# Editing a minibinder against a DUF4268 domain-containing protein

The target is a DUF4268 domain-containing protein from Flavobacteriales.

Target sequence: MFSKDEKKQFNSDFWNSFGLYMKKYNNRYGRLRWVNYRSNVKDIFFRLSMTPKEAIFSIEIQHNDDDIRELFYEQFLQLKTVLESSIGNDVVWEQVSFNQYDSPVSKISVHISDVSIYNKDDWKKTFQFYEKRMVGLHEFWEEFKEVFKQLED

Starting binder sequence: MSLEEQFRRFVEENAELYYRLYRKFLEANGKPLPPPSTDDPEVRRRFVELSIERFRKLRAENPEEFERIRRRGMTKRDLVRILMRVLQQLAEE

Predicted starting complex, target first:
């Protein structure tokens, strides 16, 4: 059992260590914000989540307008085969999901189970999981982000 | 300007971007790849022509949808969505 301060320290150490792990890509891609990778398209977010039970990579589409959110989700679906070849298999596609405030979002995600942020032995496997997804995402996004930019008003 | 002319202009103005995407769709469907860019004017012209031919078919298959678009005015979002559908269908044969 970990205190609130210990849990904060695990979280800080985990993300700092992942950032350091990804520095090996600096020569190829320059200094990217792998932990907080910005899409530069409104209401499209790329999230990494590490919990006591699982690690998650997700693309979140958070437009308030249902029709706009559907438009962007459908754009990812049109690229499904290309996207999955870039970020890997076992992708979950959710046109309708809900955040913690019961607001609708669309979500495209991959996860691994049986890893904990509180077990440092799980960290390298989790970094490798995130690395595969984030490198693939970066290559996909550099190629296709302009198509998504053209969908913005 | 007609929907077809608006679509043609959009394809011409954005040809390199969408040609690259078209090649990705072809690759994902296990199809032979055309030349890697539209630097060759003939490649570019044929890509535009192919896109227009498929646009015409897509419009014929979806007359109510395209009539609604014609009446309210075609938007950039419509153009992106239509071109993506065109390219995906072309790559699937």
């Amino acid at each position: 059992m970990f205190s609130k301060d210990e849990k904060k320290q695990f979280n800080s150490d985990f993300w700092n260590s992942f950032g350091l792990y990804m520095k090996k890509y600096n020569n190829r891609y320059g200094r990217l914000r792998w932990v907080n990778y910005r899409s530069n398209v409104k209401d499209i977010f790329f999230r990494l989540s590490m919990t006591p039970k699982e690690a998650i990579f997700s693309i979140e589409i958070q437009h308030n307008d249902d029709d706009i959110r559907e438009l962007f989700y459908e754009q990812f679906l049109q690229l499904k085969t290309v996207l999955e070849s870039s970020i890997g298999n076992d992708v979950v596609w959710e046109q309708v999901s809900f955040n913690q405030y019961d607001s609708p979002v669309s979500k495209i995600s991959v996860h691994i189970s049986d890893v904990s942020i509180y077990n440092k032995d799980d960290w390298k496997k989790t970094f490798q999981f995130y690395e595969k997804r984030m490198v693939g995402l970066h290559e996909f996004w550099e190629e296709f982000k302009e198509v998504f930019k053209q969908l913005e008003d | 300007m007609s929907l077809e002319e608006q679509f043609r202009r959009f394809v011409e103005e954005n040809a390199e971007l969408y040609y690259r995407l078209y090649r990705k769709f072809l690759e994902a469907n296990g199809k032979p790849l055309p030349p890697p860019s539209t630097d060759d004017p003939e490649v570019r012209r044929r890509f535009v022509e192919l896109s227009i031919e498929r646009f015409r078919k897509l419009r014929a298959e979806n007359p109510e949808e395209f009539e609604r678009i014609r009446r309210r005015g075609m938007t950039k979002r419509d153009l992106v969505r239509i071109l993506m559908r065109v390219l995906q269908q072309l790559a699937e044969e």

All structures and binding effects described here are computational predictions, and none is a laboratory measurement.

1. The candidate Phe10→Tyr + Leu17→Gln + Arg20→Tyr is far less likely to bind, by the model, than the starting design, which remains the baseline. All three positions lie in the binder's first helix. Leu17 rests against the target's Glu146 and Val147, while Phe10 and Arg20 only graze its Gln150 and Glu143, respectively. After the edits, the model cannot place the binder reliably. A polar glutamine may be a poor partner for Val147, but the three effects cannot be separated.

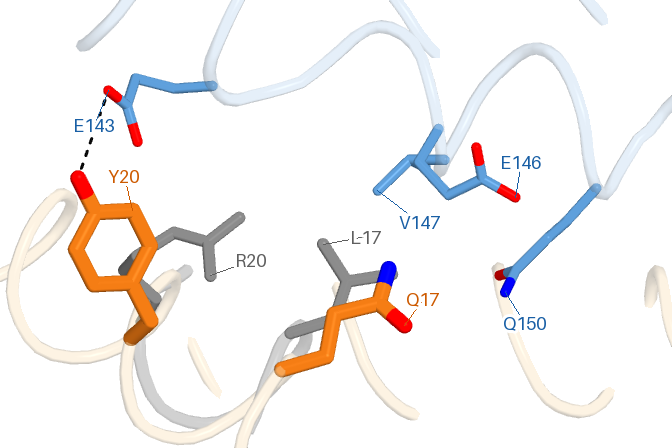
Leu17→Gln + Arg20→Tyr, with old side chains in gray, new ones in orange, and the target's Glu143, Glu146, Val147 and Gln150 in blue. Throughout, dashed lines are the polar contacts of just the one model drawn; a bond that most other predictions lack is treated as absent in the text.

2. Lys24→Glu is superior by the score and becomes the baseline. The lysine, in the first helix, lies against the target's Glu143 and Phe144 and forms a salt bridge with Glu143. Glutamate keeps the Phe144 contact and reaches the target's Val82, but sets one negative charge near another. Elsewhere, binder Phe10 settles against target Gln150, while binder Phe25 and Met84 lose touch with target Gln78 and Leu79, respectively. Trading a salt bridge for a repulsion would usually hurt, so the contacts do not readily explain this gain.

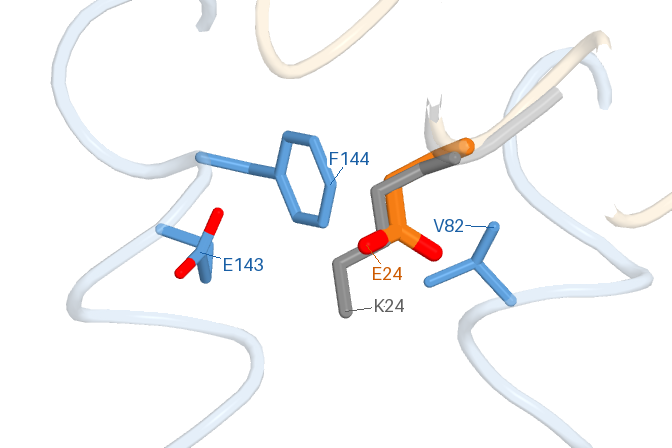
Lys24→Glu beside the target's Val82, Glu143 and Phe144.

3. Tyr18→Asp + Arg20→Met is far inferior by the score and is dropped. In the baseline's first helix, Tyr18 covers the target's Val147 and hydrogen-bonds to its Gln150. Binder Arg20 now holds target Glu143 through packing, a salt bridge and a hydrogen bond to its backbone. The candidate yields no trustworthy complex. Aspartate puts a charge where a ring meets a nonpolar side chain, and methionine cannot form a salt bridge, so either edit could be responsible.

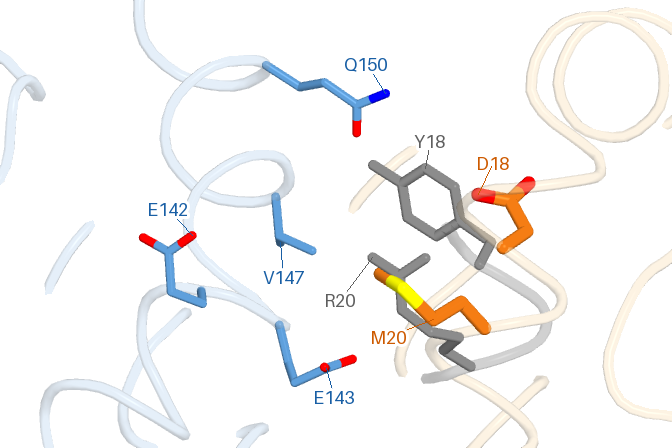
Tyr18→Asp + Arg20→Met with the target's Glu142, Glu143, Val147 and Gln150.

4. With Tyr18→Ile + Ala28→Asn + Arg77→Phe, the design is much less likely to bind, by the model, and the baseline stands. Besides Tyr18, the edits replace Ala28, which meets the target's Thr81, and Arg77 in the binder's fourth helix. That arginine lies along the target's Leu71 and Leu151 and hydrogen-bonds to the Leu151 backbone. No dependable arrangement emerges for the candidate. Neither isoleucine nor phenylalanine can supply the side-chain hydrogen bond of the residue it replaces, which may loosen both helices at once.

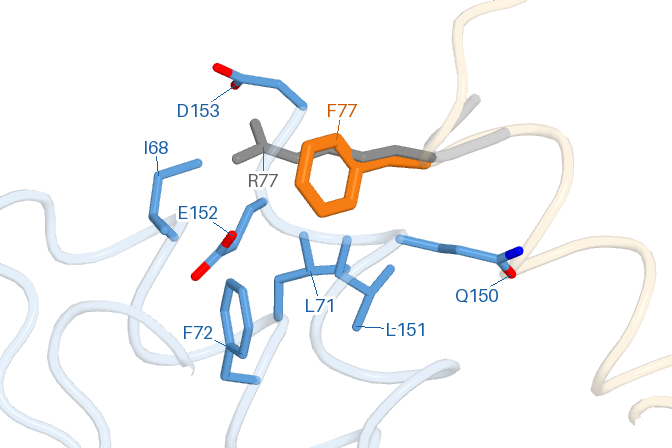
Arg77→Phe, overlaid on the baseline's pose, among target residues including Leu71, Leu151, Glu152 and Asp153.

5. Tyr18→Leu alone is predicted to bind far more weakly, so it is not kept. Leucine could in principle cover the target's Val147, but it lacks tyrosine's flat ring and the hydroxyl that can bond to target Gln150. The model no longer docks the binder with any certainty. This single edit suggests that hydrophobicity is not enough at position 18, and that losing the tyrosine could by itself account for candidates 3 and 4.

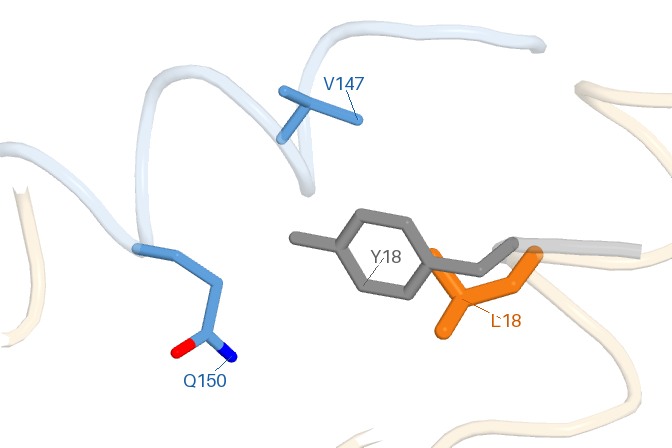
Tyr18→Leu next to the target's Val147 and Gln150.

6. Asn14→Ser + Glu24→Phe is greatly inferior by the score, leaving the baseline unchanged. In the first helix, serine preserves the asparagine's hydrogen bond to target Gln150. Phenylalanine retains the contacts with target Val82 and Phe144 and leans on Glu143 without repelling it. However, binder Leu21 parts from target Leu79, and binder Ala28 from target Thr81. The bulky ring may nudge the helix out of place, although the serine could also contribute.

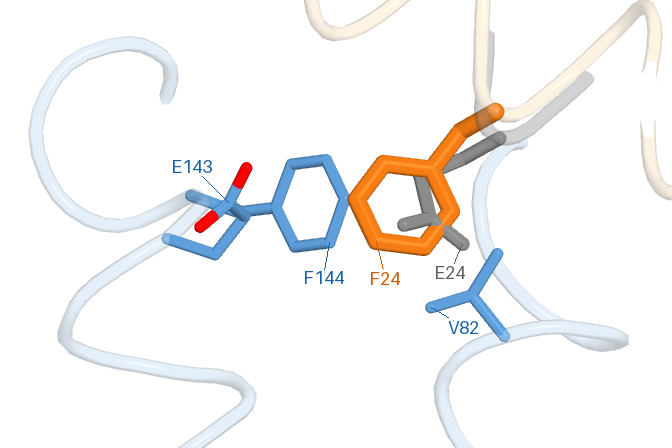
Glu24→Phe with the target's Val82, Glu143 and Phe144.

7. Met84→Ile + Gln88→Arg is predicted to bind more tightly, and both edits enter the baseline. Beforehand, both of these fourth-helix residues touch the target's Gln78. Isoleucine keeps that contact and adds target Leu79, while arginine adds a hydrogen bond to Gln78. Binder Phe25 also gains target Val82, though binder Ala28 slips away from target Thr81. A branched hydrocarbon suits a leucine neighbor and a long hydrogen-bond donor suits a glutamine, so either edit or both may be helping.

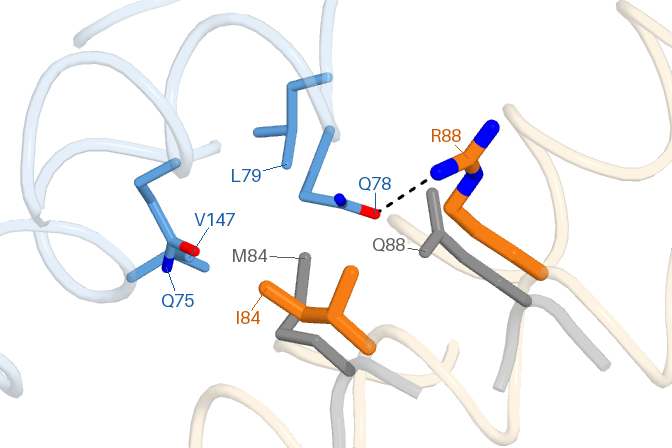
Met84→Ile + Gln88→Arg near the target's Gln75, Gln78, Leu79 and Val147.

8. Leu17→Ala + Ala28→Arg is far less likely to bind, by the model, and is set aside. In the baseline, Leu17 sits against the target's Glu146 and Val147, and Ala28 just brushes its Thr81. The candidate's placement is too uncertain for new contacts to be read. Alanine probably leaves Val147 less covered, and arginine may be too large for position 28, but neither explanation is tested alone.

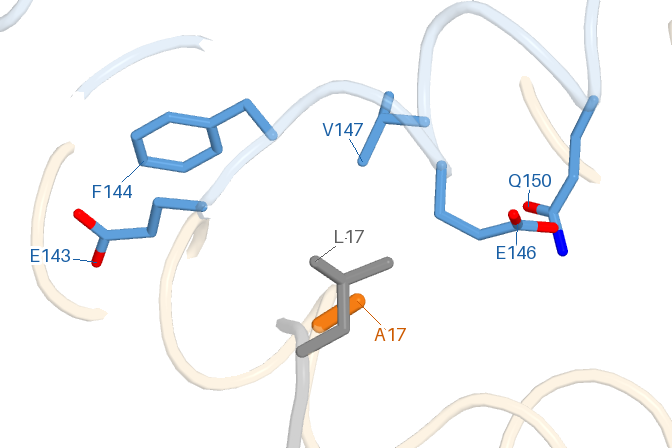
Leu17→Ala with the target's Glu143, Phe144, Glu146, Val147 and Gln150.

9. Leu21→Gly + Glu24→Lys + Phe55→Trp is more likely to bind, by the model, and all three edits are carried forward. Leu21 contacts the target's Leu79 and Phe144, whereas glycine scarcely reaches Phe144. The restored Lys24 lies against target Glu143 and Phe144, giving up Val82. Position 55, in the second helix, makes no lasting target contact with either ring. Meanwhile, binder Ala28 gains target Thr81 and Val82, binder Lys76 forms a salt bridge with target Asp153, and binder Ile84 loses target Gln78. Glycine normally costs both packing and helix stability, but removing bulk here may let the helix settle differently. No one edit can be given the credit.

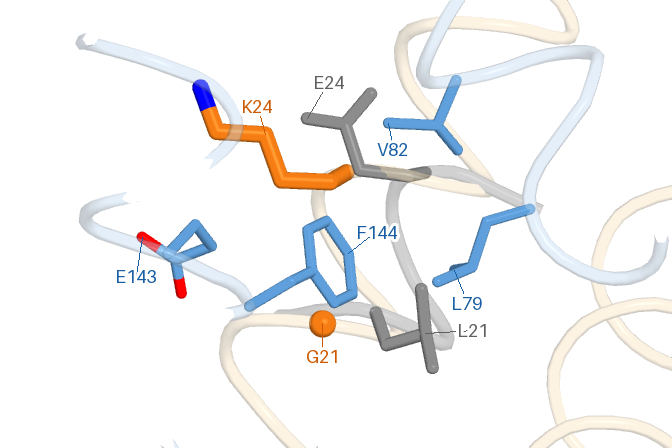
Leu21→Gly + Glu24→Lys beside the target's Leu79, Val82, Glu143 and Phe144.

10. Leu17→Ala + Arg77→Lys + Arg88→His is predicted to bind much more weakly, and the baseline holds. Alanine gives up the target's Glu146 and Val147 and only skims Glu143. Arg77 by now touches target Leu71, Leu151 and Asp153 and hydrogen-bonds to the backbone of Leu151 and Glu152, whereas lysine keeps only the packing against the leucines. Histidine loses the hold on target Gln78 and hardly meets Thr81. New contacts from binder Arg81 and Ile84 to Gln78 evidently do not compensate. The cause may be shared, but the lysine's contacts suggest that positive charge alone cannot replace arginine's branched set of hydrogen-bond donors.

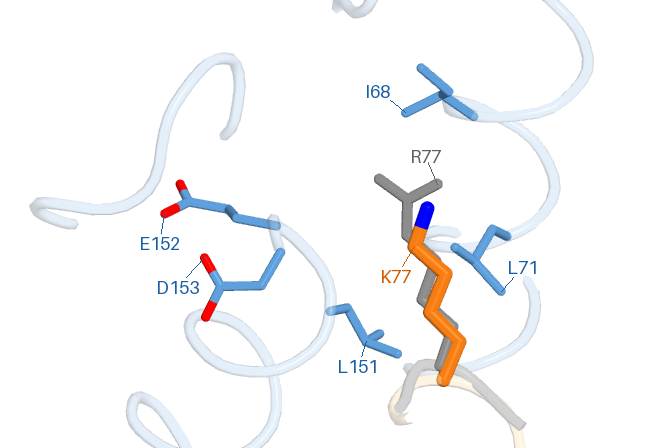
Arg77→Lys among the target's Ile68, Leu71, Leu151, Glu152 and Asp153.

11. By the score, Ala28→Val + Ile84→Lys is far inferior, and it is discarded. In the baseline, Ala28 fits against the target's Thr81 and Val82, and Ile84 against its Leu79 and Val147. The model finds no convincing fit after the edits. Burying lysine's charge between nonpolar side chains is a likely cost, and valine may crowd a spot that suits alanine.

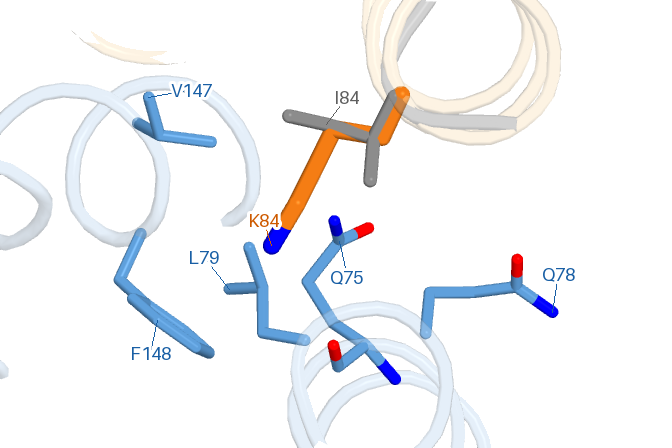
Ile84→Lys, superimposed on the baseline's pose, with the target's Gln75, Gln78, Leu79, Val147 and Phe148.

12. Asn29→Gln is about level by the score, so the baseline keeps its asparagine. Both side chains make only glancing contact from the first helix to the target's Thr81. Lengthening an amide side chain by one carbon at the rim of the interface appears to matter little.

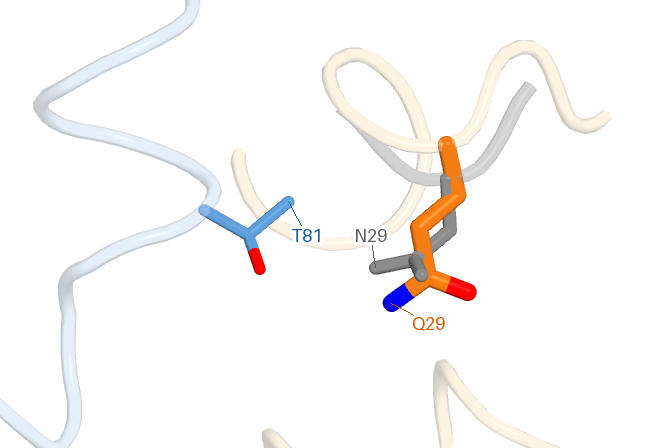
Asn29→Gln next to the target's Thr81.

13. Lys76→Ser + Arg77→Leu + Arg85→Gln is much less likely to bind, by the model, and is not adopted. In the baseline's fourth helix, Lys76 lies along target Gln150 and pairs with Asp153, Arg77 bonds to the nearby target backbone, and Arg85 touches target Gln78. The edited binder has no well-defined position on the target. Every edit removes a positive charge, and losing the salt bridge and backbone hydrogen bonds is a plausible cause.

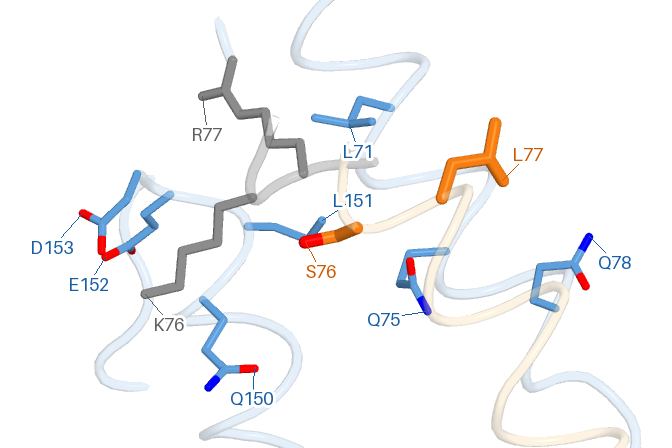
Lys76→Ser + Arg77→Leu, overlaid on the baseline's pose, with target residues including Leu71, Gln150, Leu151, Glu152 and Asp153.

14. Lys76→Glu is predicted to bind far more weakly, and the lysine stays. The edit removes the contact with target Gln150 and replaces the salt bridge to Asp153 with two neighboring negative charges. Because it comes alone, it points to a preference for positive charge here. The same swap improves the prediction at position 24, so the cost of reversing a charge depends on its surroundings.

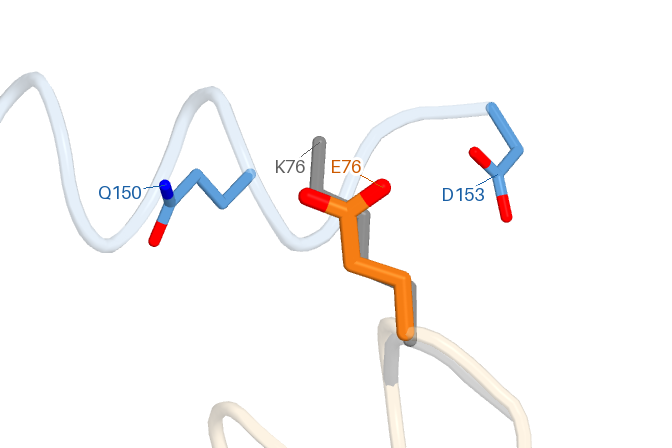
Lys76→Glu beside the target's Gln150 and Asp153.

15. Lys76→Leu + Val80→Ser is inferior by the score, by a wide margin, and the baseline is retained. Val80, one turn along the fourth helix from Lys76, nestles against the target's Gln150 and Leu151. The model cannot settle on a complex for this candidate. Leucine cannot pair with target Asp153 as lysine does, and serine offers Leu151 little nonpolar surface, so both edits may cost something.

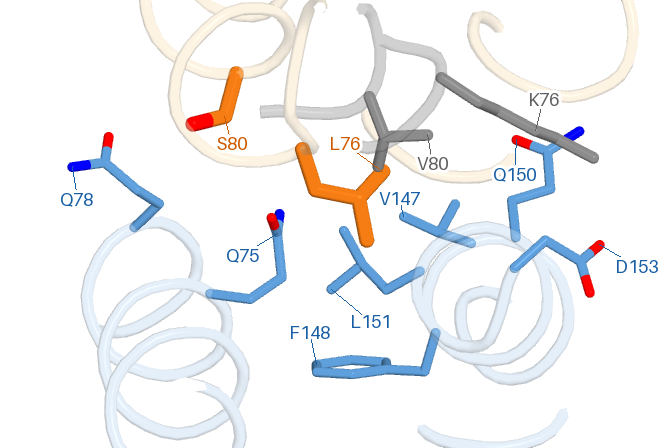
Lys76→Leu + Val80→Ser, superimposed on the baseline's pose, with target residues including Gln150, Leu151 and Asp153.

The best design overall is candidate 9, which is far superior to the start by the score and has a confidently predicted interface. Its net edits are Leu21→Gly + Phe55→Trp + Met84→Ile + Gln88→Arg, with position 24 back at lysine.

Final binder sequence: MSLEEQFRRFVEENAELYYRGYRKFLEANGKPLPPPSTDDPEVRRRFVELSIERWRKLRAENPEEFERIRRRGMTKRDLVRILIRVLRQLAEE

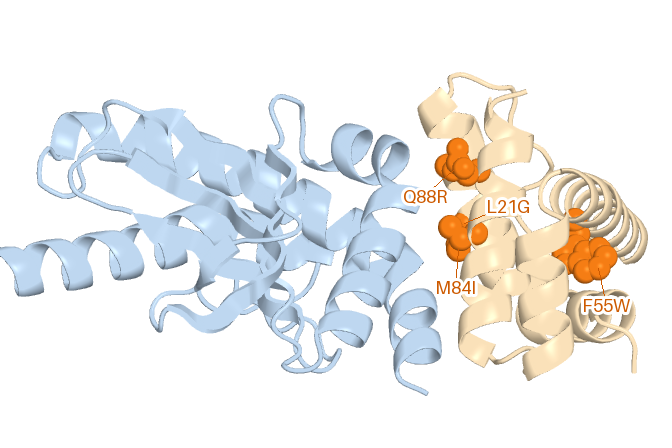
The whole final complex, with the target in pale blue, the binder in pale orange, and side chains that differ from the start as orange spheres.

The predictions favor a binder whose first and fourth helices cover the target's nonpolar Leu71, Leu79, Val82, Phe144, Val147 and Leu151, with polar contacts around them. On the first helix, the clearest preference is for Tyr18, whose ring and hydroxyl suit target Val147 and Gln150. Combined edits also suggest keeping a hydrophobic Leu17 and a small Ala28. Binder Phe25 covers target Leu79 and Val82, while binder Asn14 and Arg20 bond to target Gln150 and Glu143, respectively. Position 24 accepts lysine or glutamate depending on context, and position 21 can be glycine, at least alongside Lys24 and Trp55.

On the fourth helix, the predictions favor a positive Lys76 facing target Asp153, and Arg77 bonding to the backbone of target Leu151 and Glu152. They also favor nonpolar side chains at 80 and 84, and a long donor such as Arg88 for target Gln78. The firmest things to avoid, each shown by a single edit, are trading Tyr18 for a plain aliphatic residue and placing a negative charge at 76. Combined edits argue more tentatively against small or polar residues at 17 and 80, phenylalanine at 24, larger residues at 28, replacing Arg77, and a charge at 84.